# Antibody Fv variants against a phytoplasma DUF2963 protein

The target was the DUF2963 domain-containing protein from Candidatus Phytoplasma sp. AldY-WA1.

Target sequence: MKFKKHTRKHGYKIIEEYNSNNQLIKQTTYYTDDKTIWYITEYNEHGKLIKETTYNFDGTINCIKEFNEDKKIIKKTCYYFNYKTI

Starting Fv, with the heavy chain (HC) and light chain (LC) each numbered sequentially: VH: EVQLQQSGPDLVKPGASVKISCKTSGYTFTNYVMHWVKQSHGKSLEWIGGIYPKKDIISYNQKFKDKATMTVDKSSSTGYMELRSLTSEDSAVYYCTRTPVNPSSPYRFDYWGQGTLVTVSS VL: DIQMTQTTSSLSASLGDRVTITCSASQGIDYMLNWYQQKPDGTVKLLIYYASKLHSGVPSRFSGSGSGTDYSLTISNLEPEDIATYYCQQYDSIVWTFGGGTKLEIK

No binding was measured for this work, and every structure and outcome below is a computed prediction.

## Variant 1: HC D56Q

With HC D56Q, predicted binding came out about equal to that of the starting design. This CDR-H2 position only grazed target T32, whether it held aspartate or glutamine, so its negative charge seemed to matter little. The starting design remained the current lead.

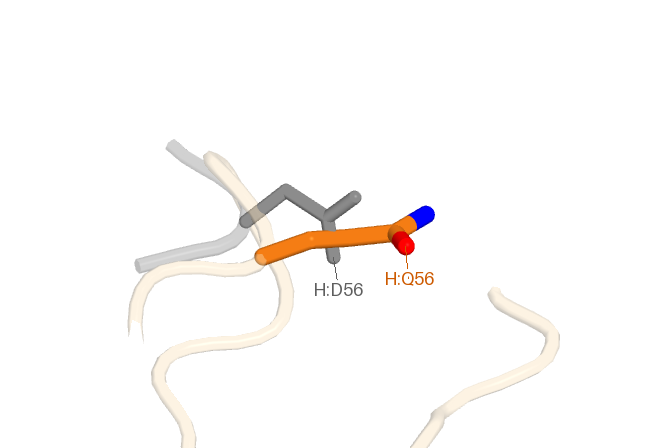
HC D56Q, with the old side chain gray and the new one orange; target residues, blue in these close-ups, are too distant to be drawn here. These views use one predicted model apiece and draw its polar contacts as dashes; the text goes by what most predictions agree on, which may be fewer bonds.

## Variant 2: HC I58T

Applied to the current lead, HC I58T was binding-neutral in the model. In CDR-H2, isoleucine had rested against target T32 and hydrogen-bonded to it backbone to backbone. Threonine lost these contacts but kept a bond from its backbone and added one from its hydroxyl, perhaps an even trade. It was not kept.

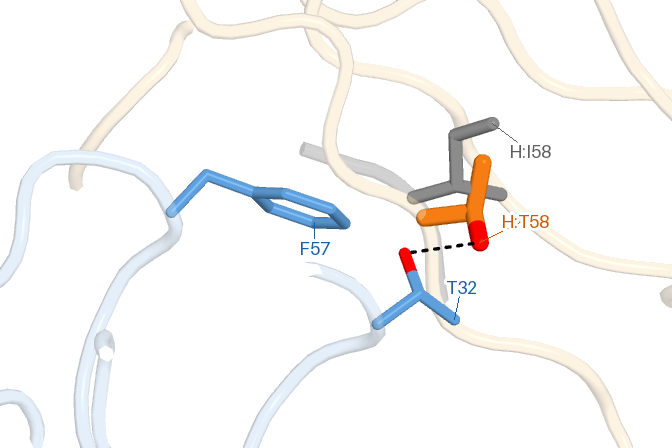
HC I58T with target T32 and F57.

## Variant 3: HC D56L

HC D56L was predicted to make the Fv neither a tighter nor a looser binder than the current lead. Leucine, like aspartate, hardly reached target T32. Acidic, polar and hydrophobic side chains had now behaved alike, as would suit a peripheral position. Aspartate stayed.

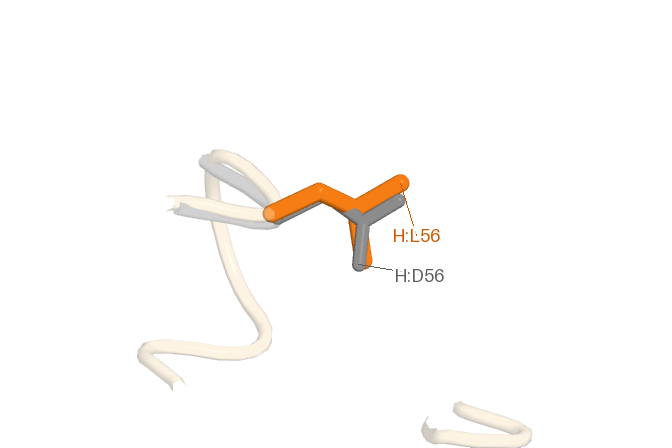
HC D56L, with no target residue near enough to be drawn.

## Variant 4: LC Y31V

The LC Y31V variant was expected to bind the target about as tightly as the current lead. Neither residue made a lasting target contact from this CDR-L1 position, so the aromatic ring appeared dispensable. Elsewhere, HC S59 slipped off target F57 without evident cost. The mutation was set aside.

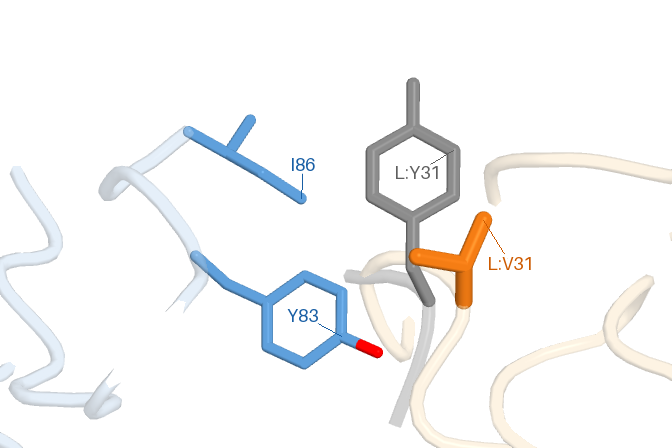
LC Y31V with target Y83 and I86.

## Variant 5: LC I94H

For LC I94H, predicted affinity was diminished versus the current lead. The CDR-L3 isoleucine had lain against target W38 and Y39. The histidine variant could not be placed reliably on the target, so its contacts were unknown. A polar imidazole may have suited this aromatic patch less well than an aliphatic chain, and isoleucine was retained.

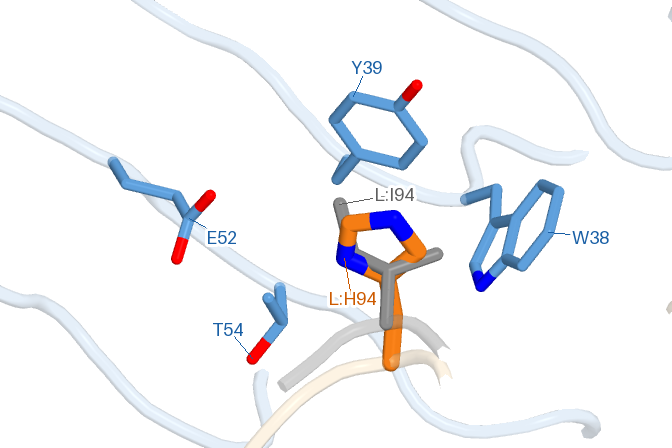
LC I94H with target W38, Y39, E52 and T54.

## Variant 6: HC I58A

When HC I58A was introduced, modelled binding improved over the current lead. Alanine gave up isoleucine's packing against target T32 but preserved the backbone hydrogen bonding to it. The position appeared to work through its main chain, which a small, unbranched side chain may have let settle more comfortably. This variant became the current lead.

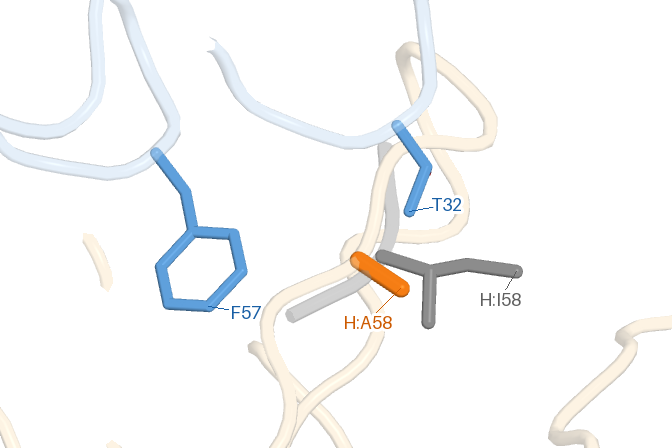
HC I58A with target T32 and F57.

## Variant 7: HC Y107D

With HC Y107D, computed binding came out weaker than for the current lead. The CDR-H3 tyrosine had hydrogen-bonded to target N56, whereas aspartate held no stable contact, probably because it was too short. HC V101 also lost its packing against target D58. The mutation was dropped.

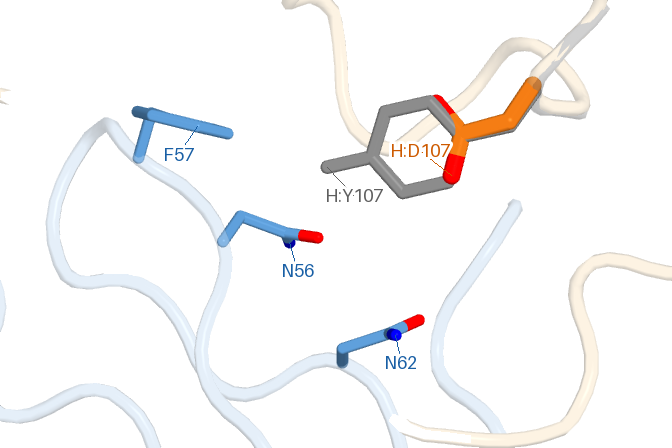
HC Y107D with target N56, F57 and N62.

## Variant 8: HC A58V

Applied to the current lead, HC A58V strongly disfavored predicted binding. Valine packed against target T32, but the backbone-to-backbone hydrogen bond disappeared, as did the contact of HC Y60 with that threonine. Threonine at HC 58 had lost the same bond harmlessly, so it could not be the whole explanation. Branching at the beta carbon, common to valine, isoleucine and threonine, may have been unfavorable. Alanine stayed.

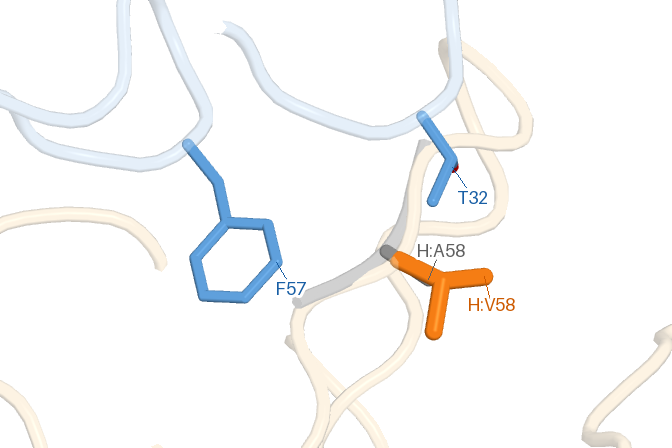
HC A58V with target T32 and F57.

## Variant 9: LC K53R

LC K53R left the Fv, by prediction, neither a tighter nor a looser binder than the current lead. In that lead, the CDR-L2 lysine had no persistent target contact. Arginine reached target F81, and LC Y50 gained a hydrogen bond to target Y80. Lost packing of HC V101 against target D58 and of LC M32 against target K76 may have offset these gains. Arginine was not adopted.

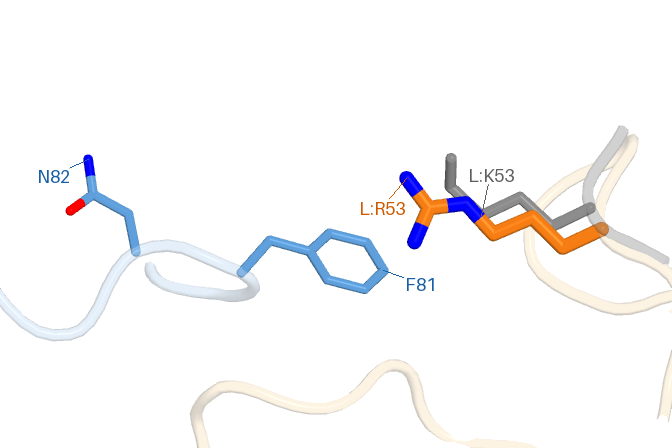
LC K53R with target F81 and N82.

## Variant 10: HC S59N

The HC S59N variant was expected to bind more tightly than the current lead. In CDR-H2, serine had touched target Y31 and W38, and asparagine extended this to target F57. The slightly larger, neutral amide probably filled the space among these rings better. HC P103 also gained a main-chain hydrogen bond with target F81. The current lead became HC I58A/S59N.

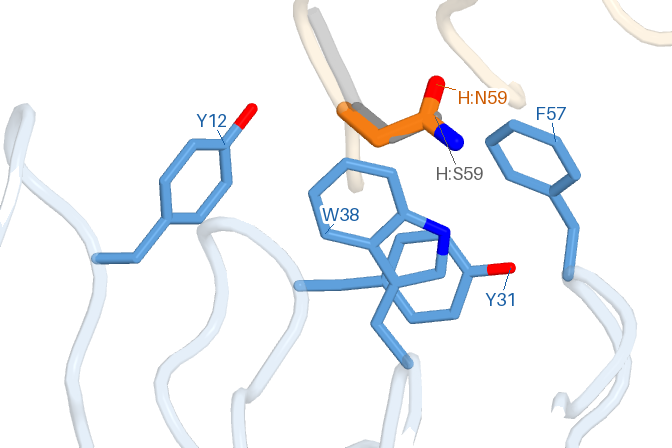
HC S59N with target Y12, Y31, W38 and F57.

## Variant 11: HC N59H

For HC N59H, predicted affinity was greatly diminished versus the current lead. Histidine kept asparagine's aromatic partners and even hydrogen-bonded to target W38, while CDR-H3 gained contacts. However, HC K55 lost its hydrogen bond to target T36, HC Y60 left target Y12, and LC Y50 left target Y80. The bulkier ring may have shifted how the Fv sat. Asparagine was retained.

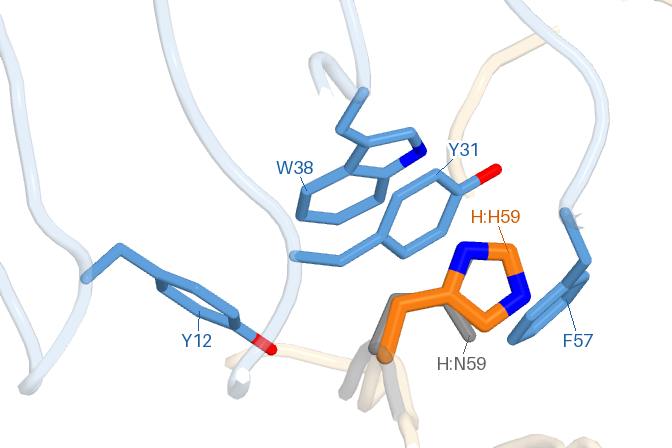
HC N59H with target Y12, Y31, W38 and F57.

## Variant 12: LC I29Q

When LC I29Q was introduced into the current lead, modelled binding stayed about the same. Both side chains merely brushed target K76 from CDR-L1, and no other contact changed. The amide apparently found no useful partner, and it was not carried forward.

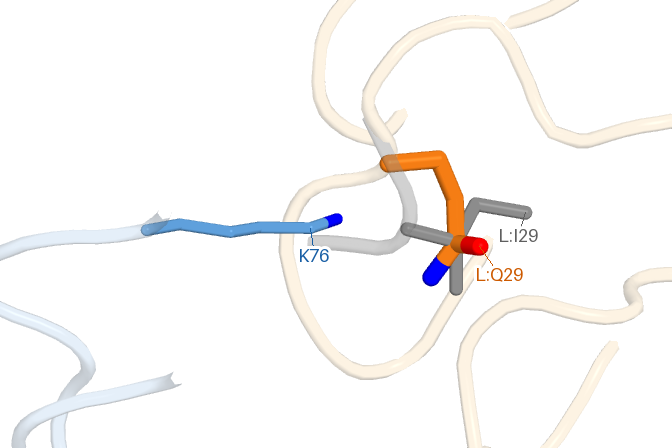
LC I29Q with target K76.

## Variant 13: HC A58V

With HC A58V, now tested alongside HC N59, predicted binding came out far weaker than for the current lead. Valine again gained packing against target T32 while losing the backbone-to-backbone bond. HC Y60 lost contact with target T32, and HC K55 lost its hydrogen bond to target T36. The preference for alanine thus held with either neighbor at HC 59, and valine was discarded.

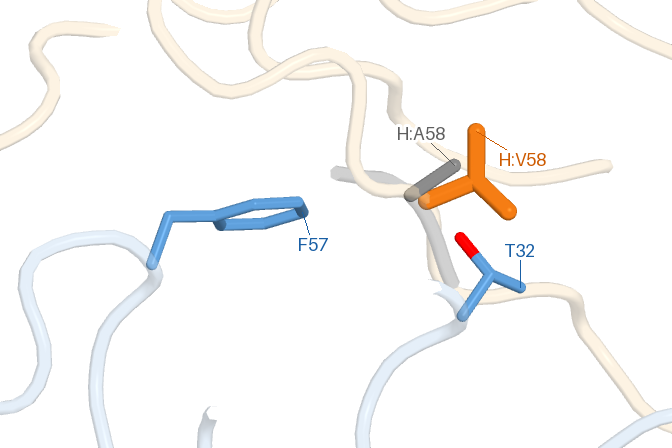
HC A58V with target T32 and F57.

## Variant 14: LC D30Y

Applied to the current lead, LC D30Y was computed to be binding-neutral. The CDR-L1 aspartate had formed a salt bridge with target K76. Tyrosine gave that up, still lay against the lysine, and also reached target I73. Added nonpolar contact may have compensated for the lost charge pair, although contacts also shifted in CDR-H3. Aspartate was kept.

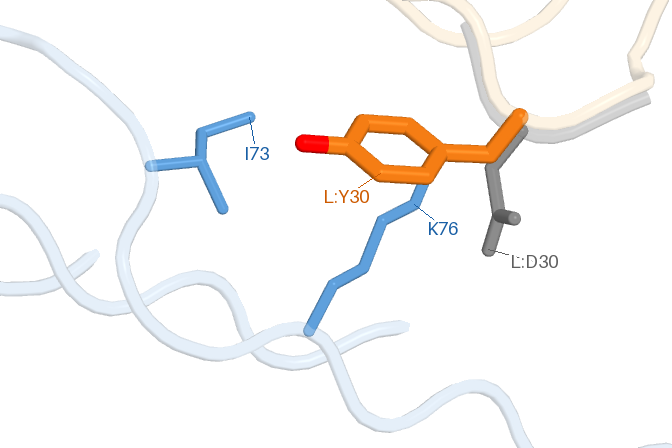
LC D30Y with target I73 and K76.

## Variant 15: HC P103N

HC P103N was predicted to make the Fv a tighter binder than the current lead. The CDR-H3 proline had offered only a main-chain hydrogen bond with target F81. Asparagine instead hydrogen-bonded to target N56 and N62, including the backbone of the latter, and packed against target N62 and Y80. Elsewhere, HC H35 met target F57, and HC Y52 and HC V101 met target D58.

An amide can both donate and accept hydrogen bonds, which plausibly suited the target's asparagines, and removing proline may also have freed the loop. The current lead became HC I58A/S59N/P103N.

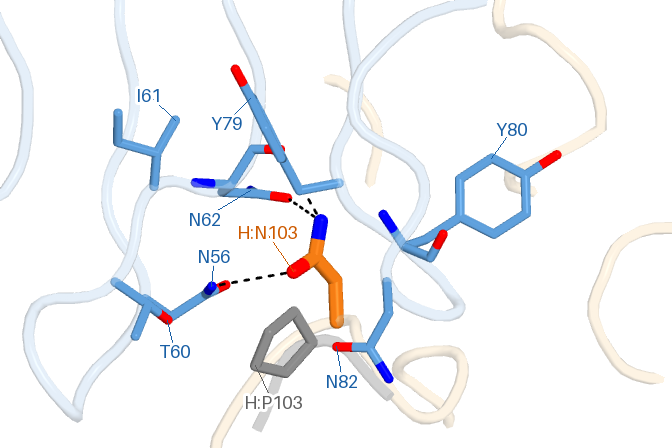
HC P103N with target residues including N56, N62, Y79 and Y80.

## Variant 16: HC N59D

The HC N59D variant was expected to bind much more weakly than the current lead. Aspartate, nearly the same shape as asparagine, still contacted target Y31, W38 and F57, and only the hydrogen bond from HC K55 to target T36 was lost. The likely penalty was the cost of stripping water from a negative charge among aromatic rings. The mutation was rejected.

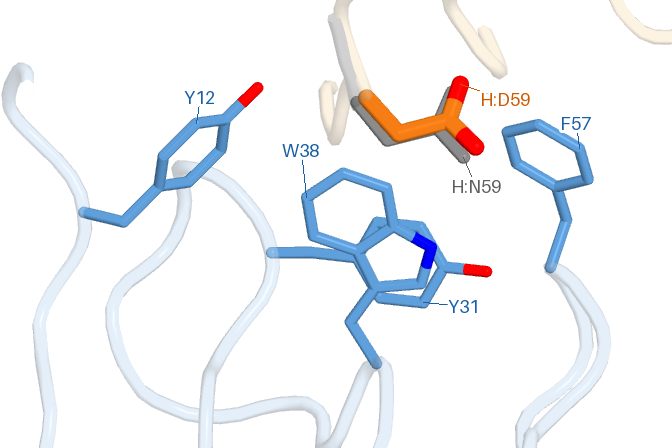
HC N59D with target Y12, Y31, W38 and F57.

## Variant 17: HC N102R

For HC N102R, predicted affinity was retained from the current lead. Both CDR-H3 residues packed against target N56 and D58, and arginine replaced a hydrogen bond to that aspartate with a salt bridge. Next door, however, HC N103 lost hydrogen bonds to target N56 and the backbone of target N62, possibly cancelling the benefit. The current lead was unchanged.

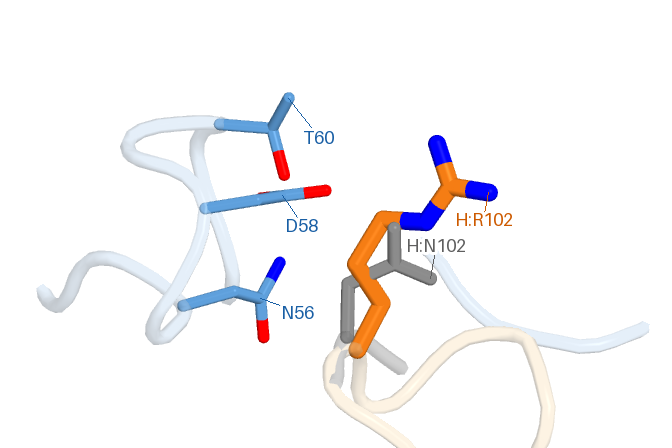
HC N102R with target N56, D58 and T60.

## Variant 18: HC I57A

When HC I57A was introduced, modelled binding improved over the current lead. The CDR-H2 isoleucine had contacted target Y31, D33, T36 and F57, of which alanine kept only Y31 and D33. Meanwhile, HC K55 gained packing against target D58 and a hydrogen bond to its backbone. Trimming the side chain may have let the loop seat better. The mutation was kept.

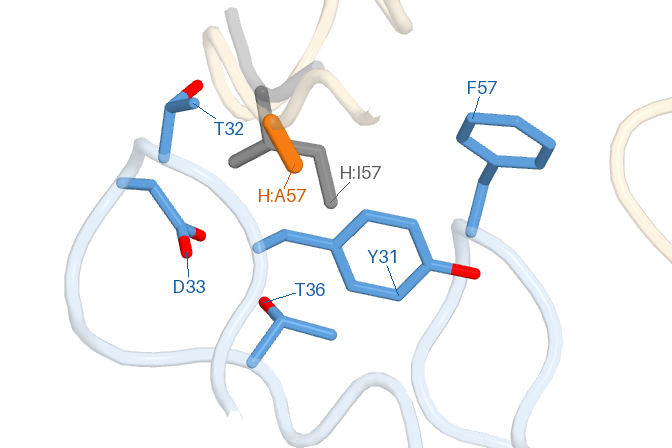
HC I57A with target Y31, T32, D33, T36 and F57.

## Final design: HC I57A/I58A/S59N/P103N

The best design carried HC I57A/I58A/S59N/P103N with an unchanged LC. It was predicted to bind far better than the starting Fv, and its interface was modelled with confidence.

Final sequence: VH: EVQLQQSGPDLVKPGASVKISCKTSGYTFTNYVMHWVKQSHGKSLEWIGGIYPKKDAANYNQKFKDKATMTVDKSSSTGYMELRSLTSEDSAVYYCTRTPVNNSSPYRFDYWGQGTLVTVSS VL: DIQMTQTTSSLSASLGDRVTITCSASQGIDYMLNWYQQKPDGTVKLLIYYASKLHSGVPSRFSGSGSGTDYSLTISNLEPEDIATYYCQQYDSIVWTFGGGTKLEIK

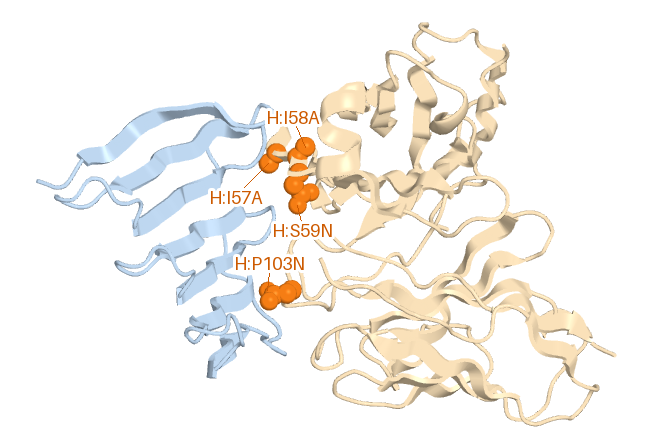
The final complex, with the target pale blue, the binder pale orange and the side chains of HC I57A/I58A/S59N/P103N as orange spheres.

## What the predictions favored for this target

In CDR-H2, the predictions favored compact side chains facing target Y31 to D33: alanine at HC 57 and HC 58, with the backbone of the latter bonded to target T32. At HC 59, a neutral amide did best among target Y31, W38 and F57. In CDR-H3, they favored hydrogen-bonding side chains, with HC N103 engaging target N56 and N62 and HC Y107 reaching target N56.

HC V33, H35 and Y52 also surrounded target F57, and LC D92 formed salt bridges with target K65 and K76, although these binder positions were never varied. Against target W38 and Y39, hydrophobic isoleucine was preferred to histidine at LC 94.

The changes to avoid most were valine at HC 58 and histidine or aspartate at HC 59, followed by HC Y107D and LC I94H. Mutations at the peripheral HC 56, LC 29 and LC 31 made little predicted difference, and a new salt bridge or hydrogen bond was no guarantee of improvement when other contacts were lost.